# Minibinder mutations against a Knr4/Smi1-like protein

The target is a Knr4/Smi1-like domain-containing protein from Pseudomonadota.

Target sequence: MKNSISDLINKNILDGSEVVISGEVNKEFVKKAESMLGVSFPPSYSSFIEKFGSIEIDNRSFAGLFENEVGQDGDVVSFTLFQREDVGLPNKYIALDFQDGDYLLCIDTSIVNNENEYPVVLVNPDSLESHKVNDSFYDYITEYLDA

Starting binder sequence: GRLPKISEEEKDELLDFLESIKEENEGVSLEVDSYEREEDGRRTPRIHVRVRLLTEEDLERVKEKLEEMGLRYYRMQSYPKLGIYTVRVFVKLE

The two are predicted to dock like this:
Amino acid sequence: MKNSISDLINKNILDGSEVVISGEVNKEFVKKAESMLGVSFPPSYSSFIEKFGSIEIDNRSFAGLFENEVGQDGDVVSFTLFQREDVGLPNKYIALDFQDGDYLLCIDTSIVNNENEYPVVLVNPDSLESHKVNDSFYDYITEYLDA
Amino acid sequence: GRLPKISEEEKDELLDFLESIKEENEGVSLEVDSYEREEDGRRTPRIHVRVRLLTEEDLERVKEKLEEMGLRYYRMQSYPKLGIYTVRVFVKLE
């Protein structure tokens, strides 16, 4: 049985990682974020936001929502909309992080699997080419935290 | 690439500004990680600046400074219930 995200976060804290968790978010604000972005969030990402809001860990972030508000600076809505305007990021992407100044970590909502999950991809902000790194947000975040 | 390239003088301006905020406010943290990337056959130095601020006022001061300097590849997050505001900046160095 896979460890929960909470268990993996605790392991990272005990290992000395700097972790910031914004806190639980009501489902209605996740739905508002979906509406503002014009996409559906996959279940694993919706559940992540509801439980944690958003997470920062060391030099990585997992954009989500901050409290019961939508459109705050740095939340997934503001960050994704900024990338749509700044680099022409296609609307199918939910932007989660800007890794090392090189790649946008995104959920690609144009491709659905048989569990209603979307792949996680790295998008080059100059070329807009992408490559898949995981089959779902859950797989991505748990593999990162368990590493 | 798309990251802004800044001079040593501009780097000093940014870091001096952030250090001044840190000196004014106990508990503000500032981390600077240096790394390199290969572009067009050359290794280009970069820095990742991470600052954790304790007030929304200081967050707004940092946002204004970054905009003044034309720095577009930053990431910021607000955690008002925790009293934490984080800013991340990636730049290339000349």

All structures and binding effects here come from computation rather than experiment.

## Step 1: R2V and R37F

Changing the binder's R to V at position 2 and R to F at position 37 is predicted to diminish binding. R2 hydrogen-bonds to the target's D86 backbone, lies against V87 and P125, and forms a salt bridge with D126. Valine only touches D126. F37 rests on target D102 and Y103 but gives up salt bridges to D100 and D102. Removing positive charge from these acidic patches is the likely cost, and the starting sequence remains the working design.

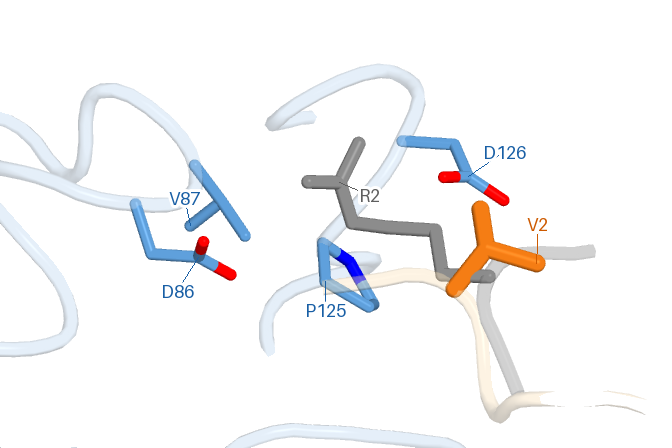
R2V near target D86, V87, P125 and D126, with the old side chain gray, the new one orange and target residues blue. In every panel, a dashed line is a polar contact in that particular model; the text counts only contacts that most of the models share.

## Step 2: R2K and Y35N

With R to K at position 2 and Y to N at position 35, the binder ranks lower. Lysine keeps the charge but only grazes target D86, V87 and D126, perhaps because it lacks arginine's broad hydrogen-bonding tip. The shorter N35 loses tyrosine's hydrogen bond to the target's D100 backbone. Either loss could be responsible.

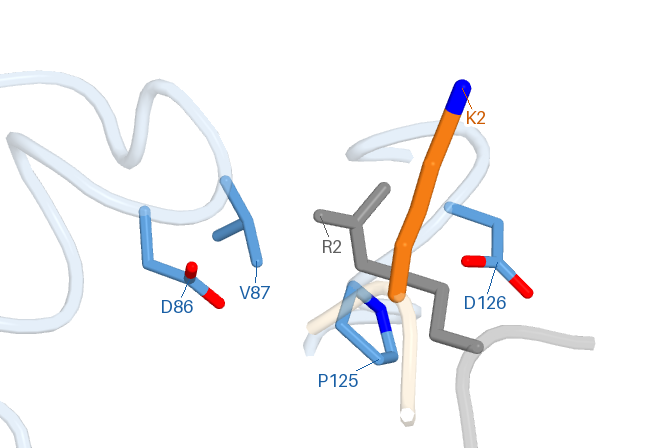
R2K beside target D86, V87, P125 and D126.

## Step 3: R52M and K81R

R to M at position 52, together with K to R at position 81, is predicted to diminish binding. Neutral methionine drops the strand 2 salt bridge to target E18. In the loop, R81 keeps lysine's contacts with target E67 and adds a salt bridge. That gain apparently falls short, and binder T86 also loses its hold on target E56.

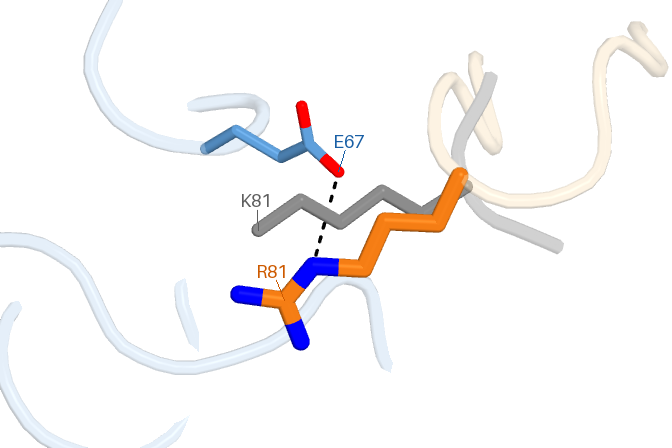
K81R next to target E67.

## Step 4: R46H and R50Q

The binder ranks lower after two strand 2 mutations, R to H at position 46 and R to Q at position 50. Histidine, shorter and mostly uncharged, loses the salt bridge to target D102. Q50 gains a hydrogen bond to the target's D58 backbone, which arginine only brushes. The missing charge pair may outweigh this, and binder Y79 also loses its hydrogen bond to target E56.

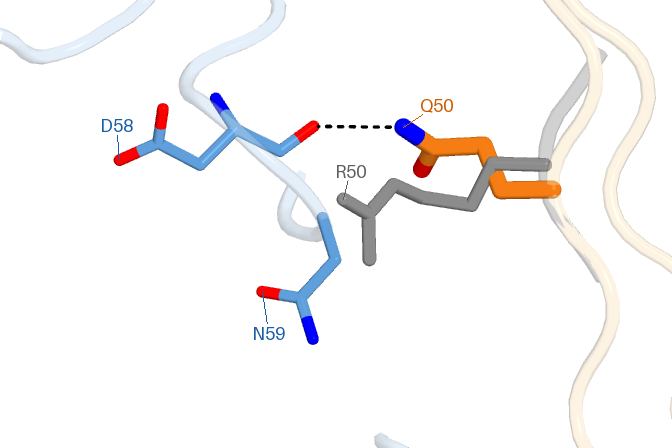
R50Q with target D58 and N59.

## Step 5: R2F and R52Y

Substituting R to F at position 2 and R to Y at position 52 is predicted to diminish binding. F2 nestles against target V87, F98, P125 and D126 but cannot form the D126 salt bridge. Y52 hardly reaches target E18, arginine's former partner. Aromatic packing seems a poor exchange for charge pairing here.

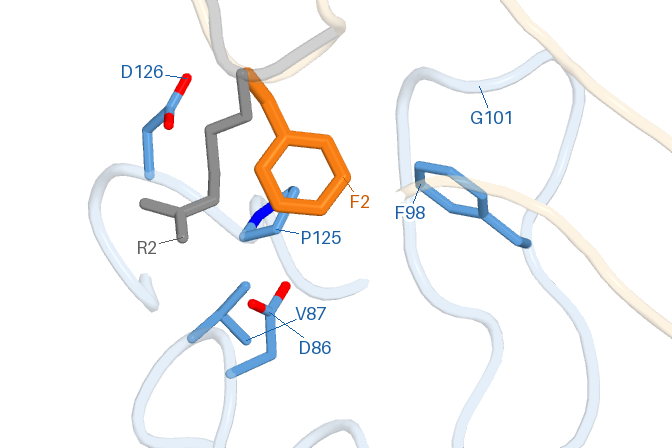
R2F among target D86, V87, F98, G101, P125 and D126.

## Step 6: L3K and P80V

A variant carrying L to K at position 3 and P to V at position 80 ranks lower. L3 covers target F98 and G101, a surface suited to a nonpolar side chain, whereas lysine finds no stable partner. V80 loses proline's faint contact with target E67. The binder also shifts on the target, and its R75 loses contact with target G74 and F79, so the cost may extend beyond the mutated loops.

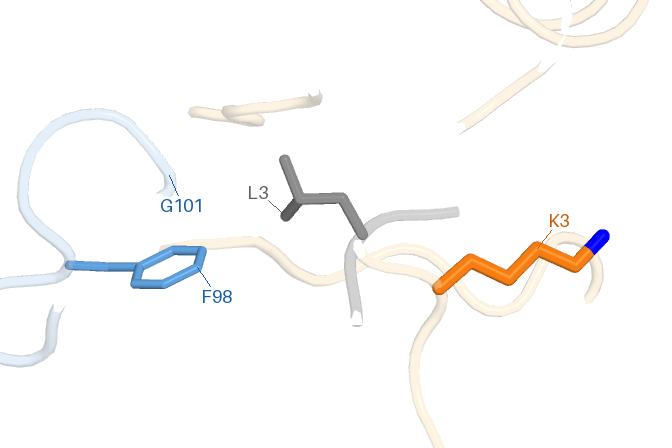
L3K alongside target F98 and G101.

## Step 7: R37K and Y73R

R to K at position 37 and Y to R at position 73 together are predicted to boost binding. K37 preserves the salt bridges to target D100 and D102. Loop residue Y73 touches only target F98. Arginine keeps that contact, reaches P125, hydrogen-bonds to the G101 backbone and pairs with D126. Its long stem and charged tip plausibly suit this mixed surface, though neither mutation is tested alone. Both enter the working design.

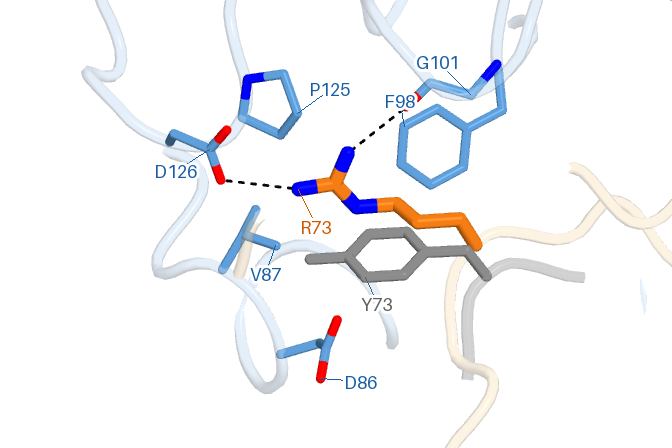
Y73R amid target D86, V87, F98, G101, P125 and D126.

## Step 8: K37R and R75Y

Reverting K to R at position 37 while changing R to Y at position 75 ranks far lower than the working design. Both residues at position 37 pair with target D100 and D102, so suspicion falls on strand 3. There R75 hydrogen-bonds to target S61 and the G74 backbone, lies on F79 and pairs with D97. Tyrosine rests against F79 and F98 but makes none of those polar links. Binder R73 also loses its bonds to target G101 and D126.

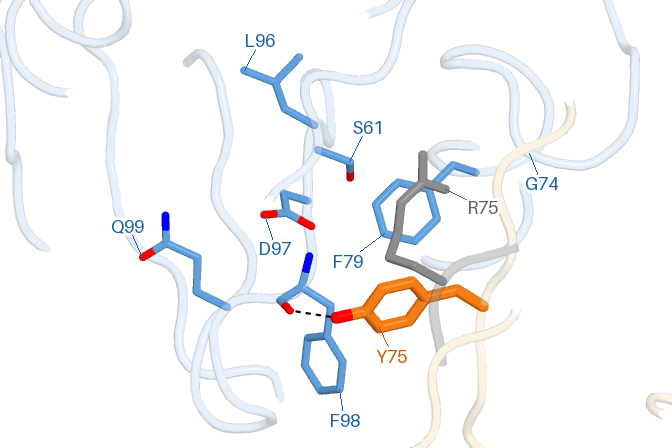
R75Y surrounded by target S61, G74, F79, L96, D97, F98 and Q99.

## Step 9: Q77L and R88Q

Q to L at position 77, combined with R to Q at position 88, is predicted to diminish binding. L77 stays against target F66 and trades E56 for S61. On strand 4, R88 forms salt bridges with target E56 and D97 and hydrogen bonds with S61 and the N59 backbone. Glutamine manages only a hydrogen bond to E56, probably being too short and lacking the charge to span this site.

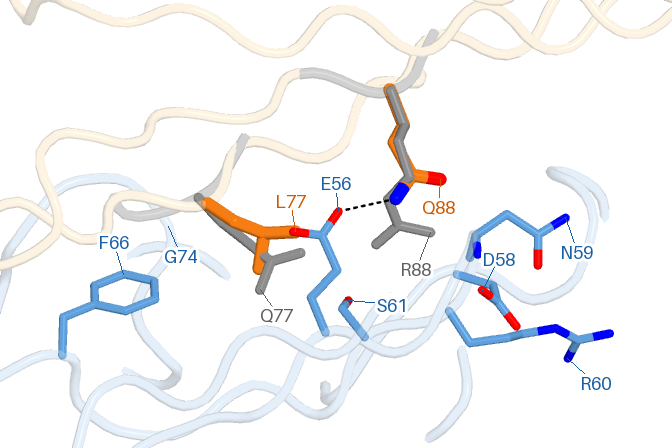
R88Q and Q77L near target E56, D58, N59, R60, S61, F66 and G74.

## Step 10: Y74R and Y79R

Introducing Y to R at position 74 and Y to R at position 79 gives a binder that ranks lower. Position 74 only skims target F79, F82 and F98 with either residue. Binder R79 keeps target V20, exchanges S22 for F66, and turns the E56 hydrogen bond into a salt bridge. The contacts offer no clear explanation, although tyrosine may suit these partly nonpolar surfaces better.

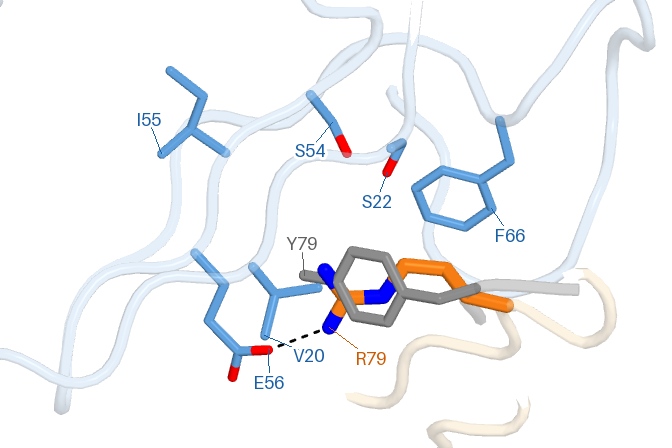
Y79R with target V20, S22, S54, I55, E56 and F66.

## Step 11: K63R and I84V

Two conservative mutations, K to R at position 63 and I to V at position 84, are predicted to diminish binding sharply. On helix 2, R63 keeps the salt bridge to target D73, and neither residue at position 84 has a lasting target contact. Binder S78 and P80 lose their packing against target F66 and E67, but the contacts do not account for so large a drop.

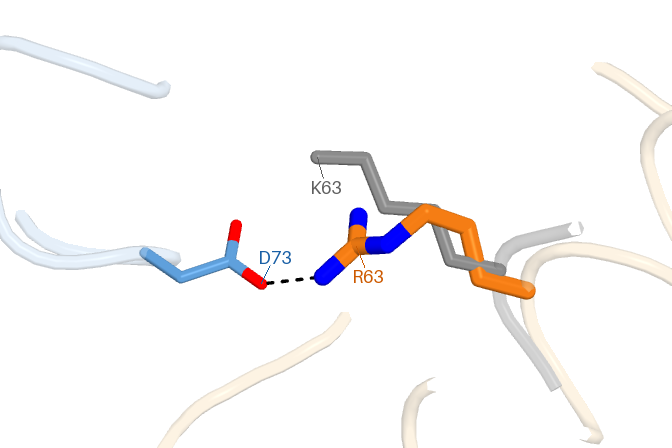
K63R beside target D73.

## Step 12: M76L, S78V and I84R

The binder ranks higher with M to L at position 76, S to V at position 78 and I to R at position 84. L76 settles against target D73 and G74, which methionine only grazes. V78 keeps target F66 but loses serine's hydrogen bond to the D73 backbone, while R84 has no stable target contact in this model. Binder G1 also gains a backbone hydrogen bond to target D86. A closer fit along strand 3 may help, but the mutations cannot be separated. All three join the working design.

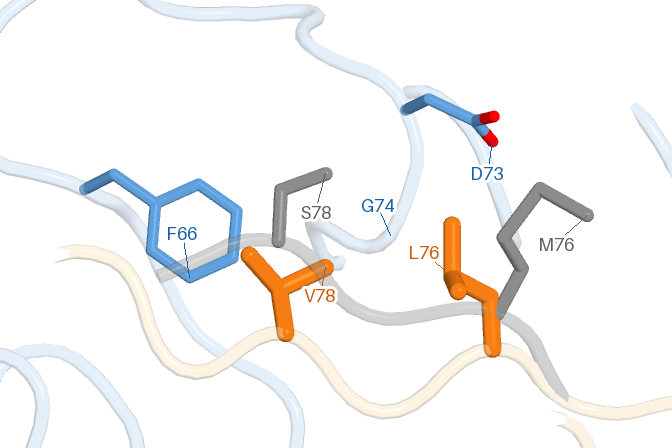
S78V and M76L next to target F66, D73 and G74.

## Step 13: R50T, Y74I and F90H

R to T at position 50, Y to I at position 74 and F to H at position 90 are predicted to diminish binding greatly. R50 by now pairs with target E18 and hydrogen-bonds to N59 and the D58 backbone, and threonine loses all of this. I74, like tyrosine, makes only glancing contact. H90 keeps target G101 but leaves F98 for D100. The binder shifts, plausibly because it loses both a polar anchor and aromatic packing.

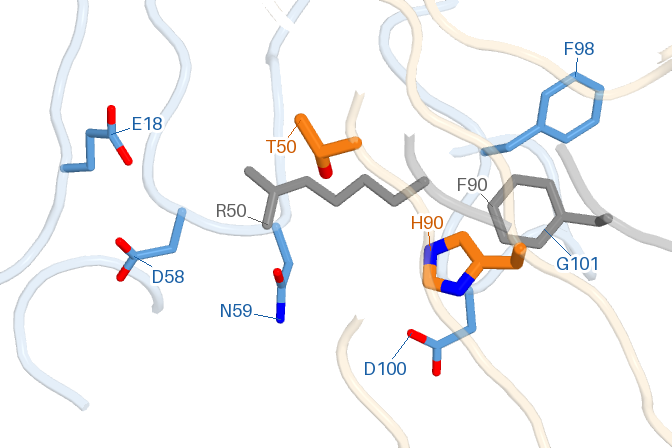
F90H and R50T with target E18, D58, N59, F98, D100 and G101.

## Step 14: K37Y and R75K

Pairing K to Y at position 37 with R to K at position 75 ranks far lower. Y37 forfeits the salt bridge to target D102. K75 lies against target F79 and D97 but loses arginine's bonds to E56, S61 and G74. Along with the tyrosine result, this suggests that position 75 needs arginine's branched tip as well as its charge, though position 37 changes in both steps.

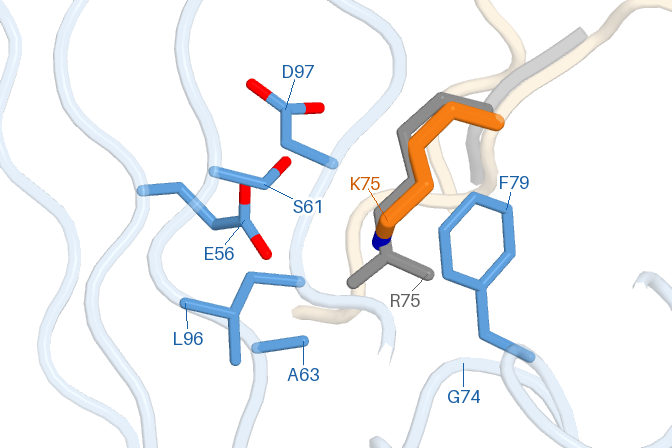
R75K among target E56, S61, A63, G74, F79, L96 and D97.

## Step 15: R52E, R72K and R88K

A large drop in binding is predicted for R to E at position 52, R to K at position 72 and R to K at position 88. E52 replaces the salt bridge to target E18 with a charge likely to repel it. K72 still pairs with target D86 but leaves F82. K88 loses the bonds to target N59, S61, D97 and F98, which suggests that charge alone is insufficient there.

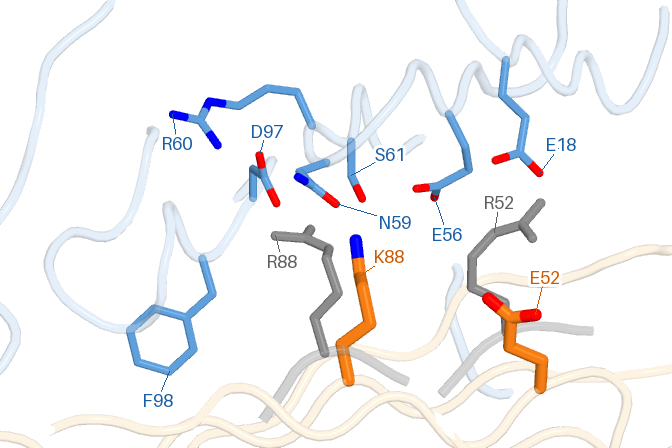
R88K and R52E near target E18, E56, N59, R60, S61, D97 and F98.

## Step 16: H48Q and L54D

With H to Q at position 48 and L to D at position 54, the binder ranks higher. Neither position holds a stable target contact before or after, so any benefit is presumably indirect. Elsewhere, binder L3 regains target G101, binder Y74 meets target F82, and K37 switches its salt bridge from target D102 to D100, while R50 and R75 each lose a charge pair. These shifts leave the gain unexplained. Both mutations are kept.

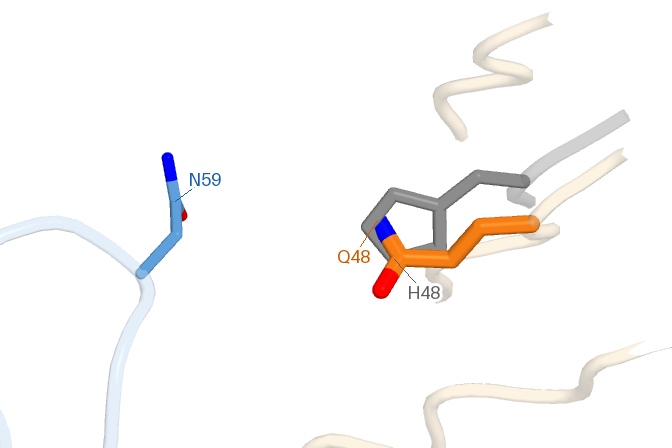
H48Q beside target N59.

## The resulting design

The best design carries R37K, H48Q, L54D, Y73R, M76L, S78V and I84R. It ranks far higher than the start, and its interface is predicted with confidence.

Final binder sequence: GRLPKISEEEKDELLDFLESIKEENEGVSLEVDSYEKEEDGRRTPRIQVRVRLDTEEDLERVKEKLEEMGLRRYRLQVYPKLGRYTVRVFVKLE

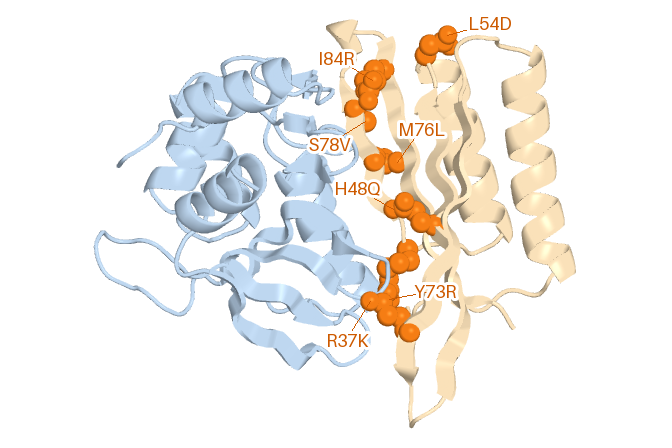
The whole final complex, with the target pale blue, the binder pale orange and side chains that differ from the start as orange spheres.

## What this target wants

The predictions favor well-placed positive charges against this acidic target, although mutations always come in groups, so single-position preferences are inferences. Arginine appears especially valuable at binder positions 75 and 88, where it combines a salt bridge to target D97 with hydrogen bonds. Binder R73 pairs with target D126, R72 with D86, R52 with E18, and K63 with D73, while R50 holds N59. Binder K37 and R46 address target D100 and D102. In the final model, binder R84 also reaches target E18 and E56.

Between the charges, the models favor nonpolar or aromatic side chains: binder F90 on target F98, L3 on G101, Y79 on V20 and S22, and L76 and V78 against D73.

The changes to avoid are neutralizing or reversing these charges, assuming lysine can replace arginine at positions 2, 75 or 88, and putting charged or more polar residues at packing positions 3, 79 and 90.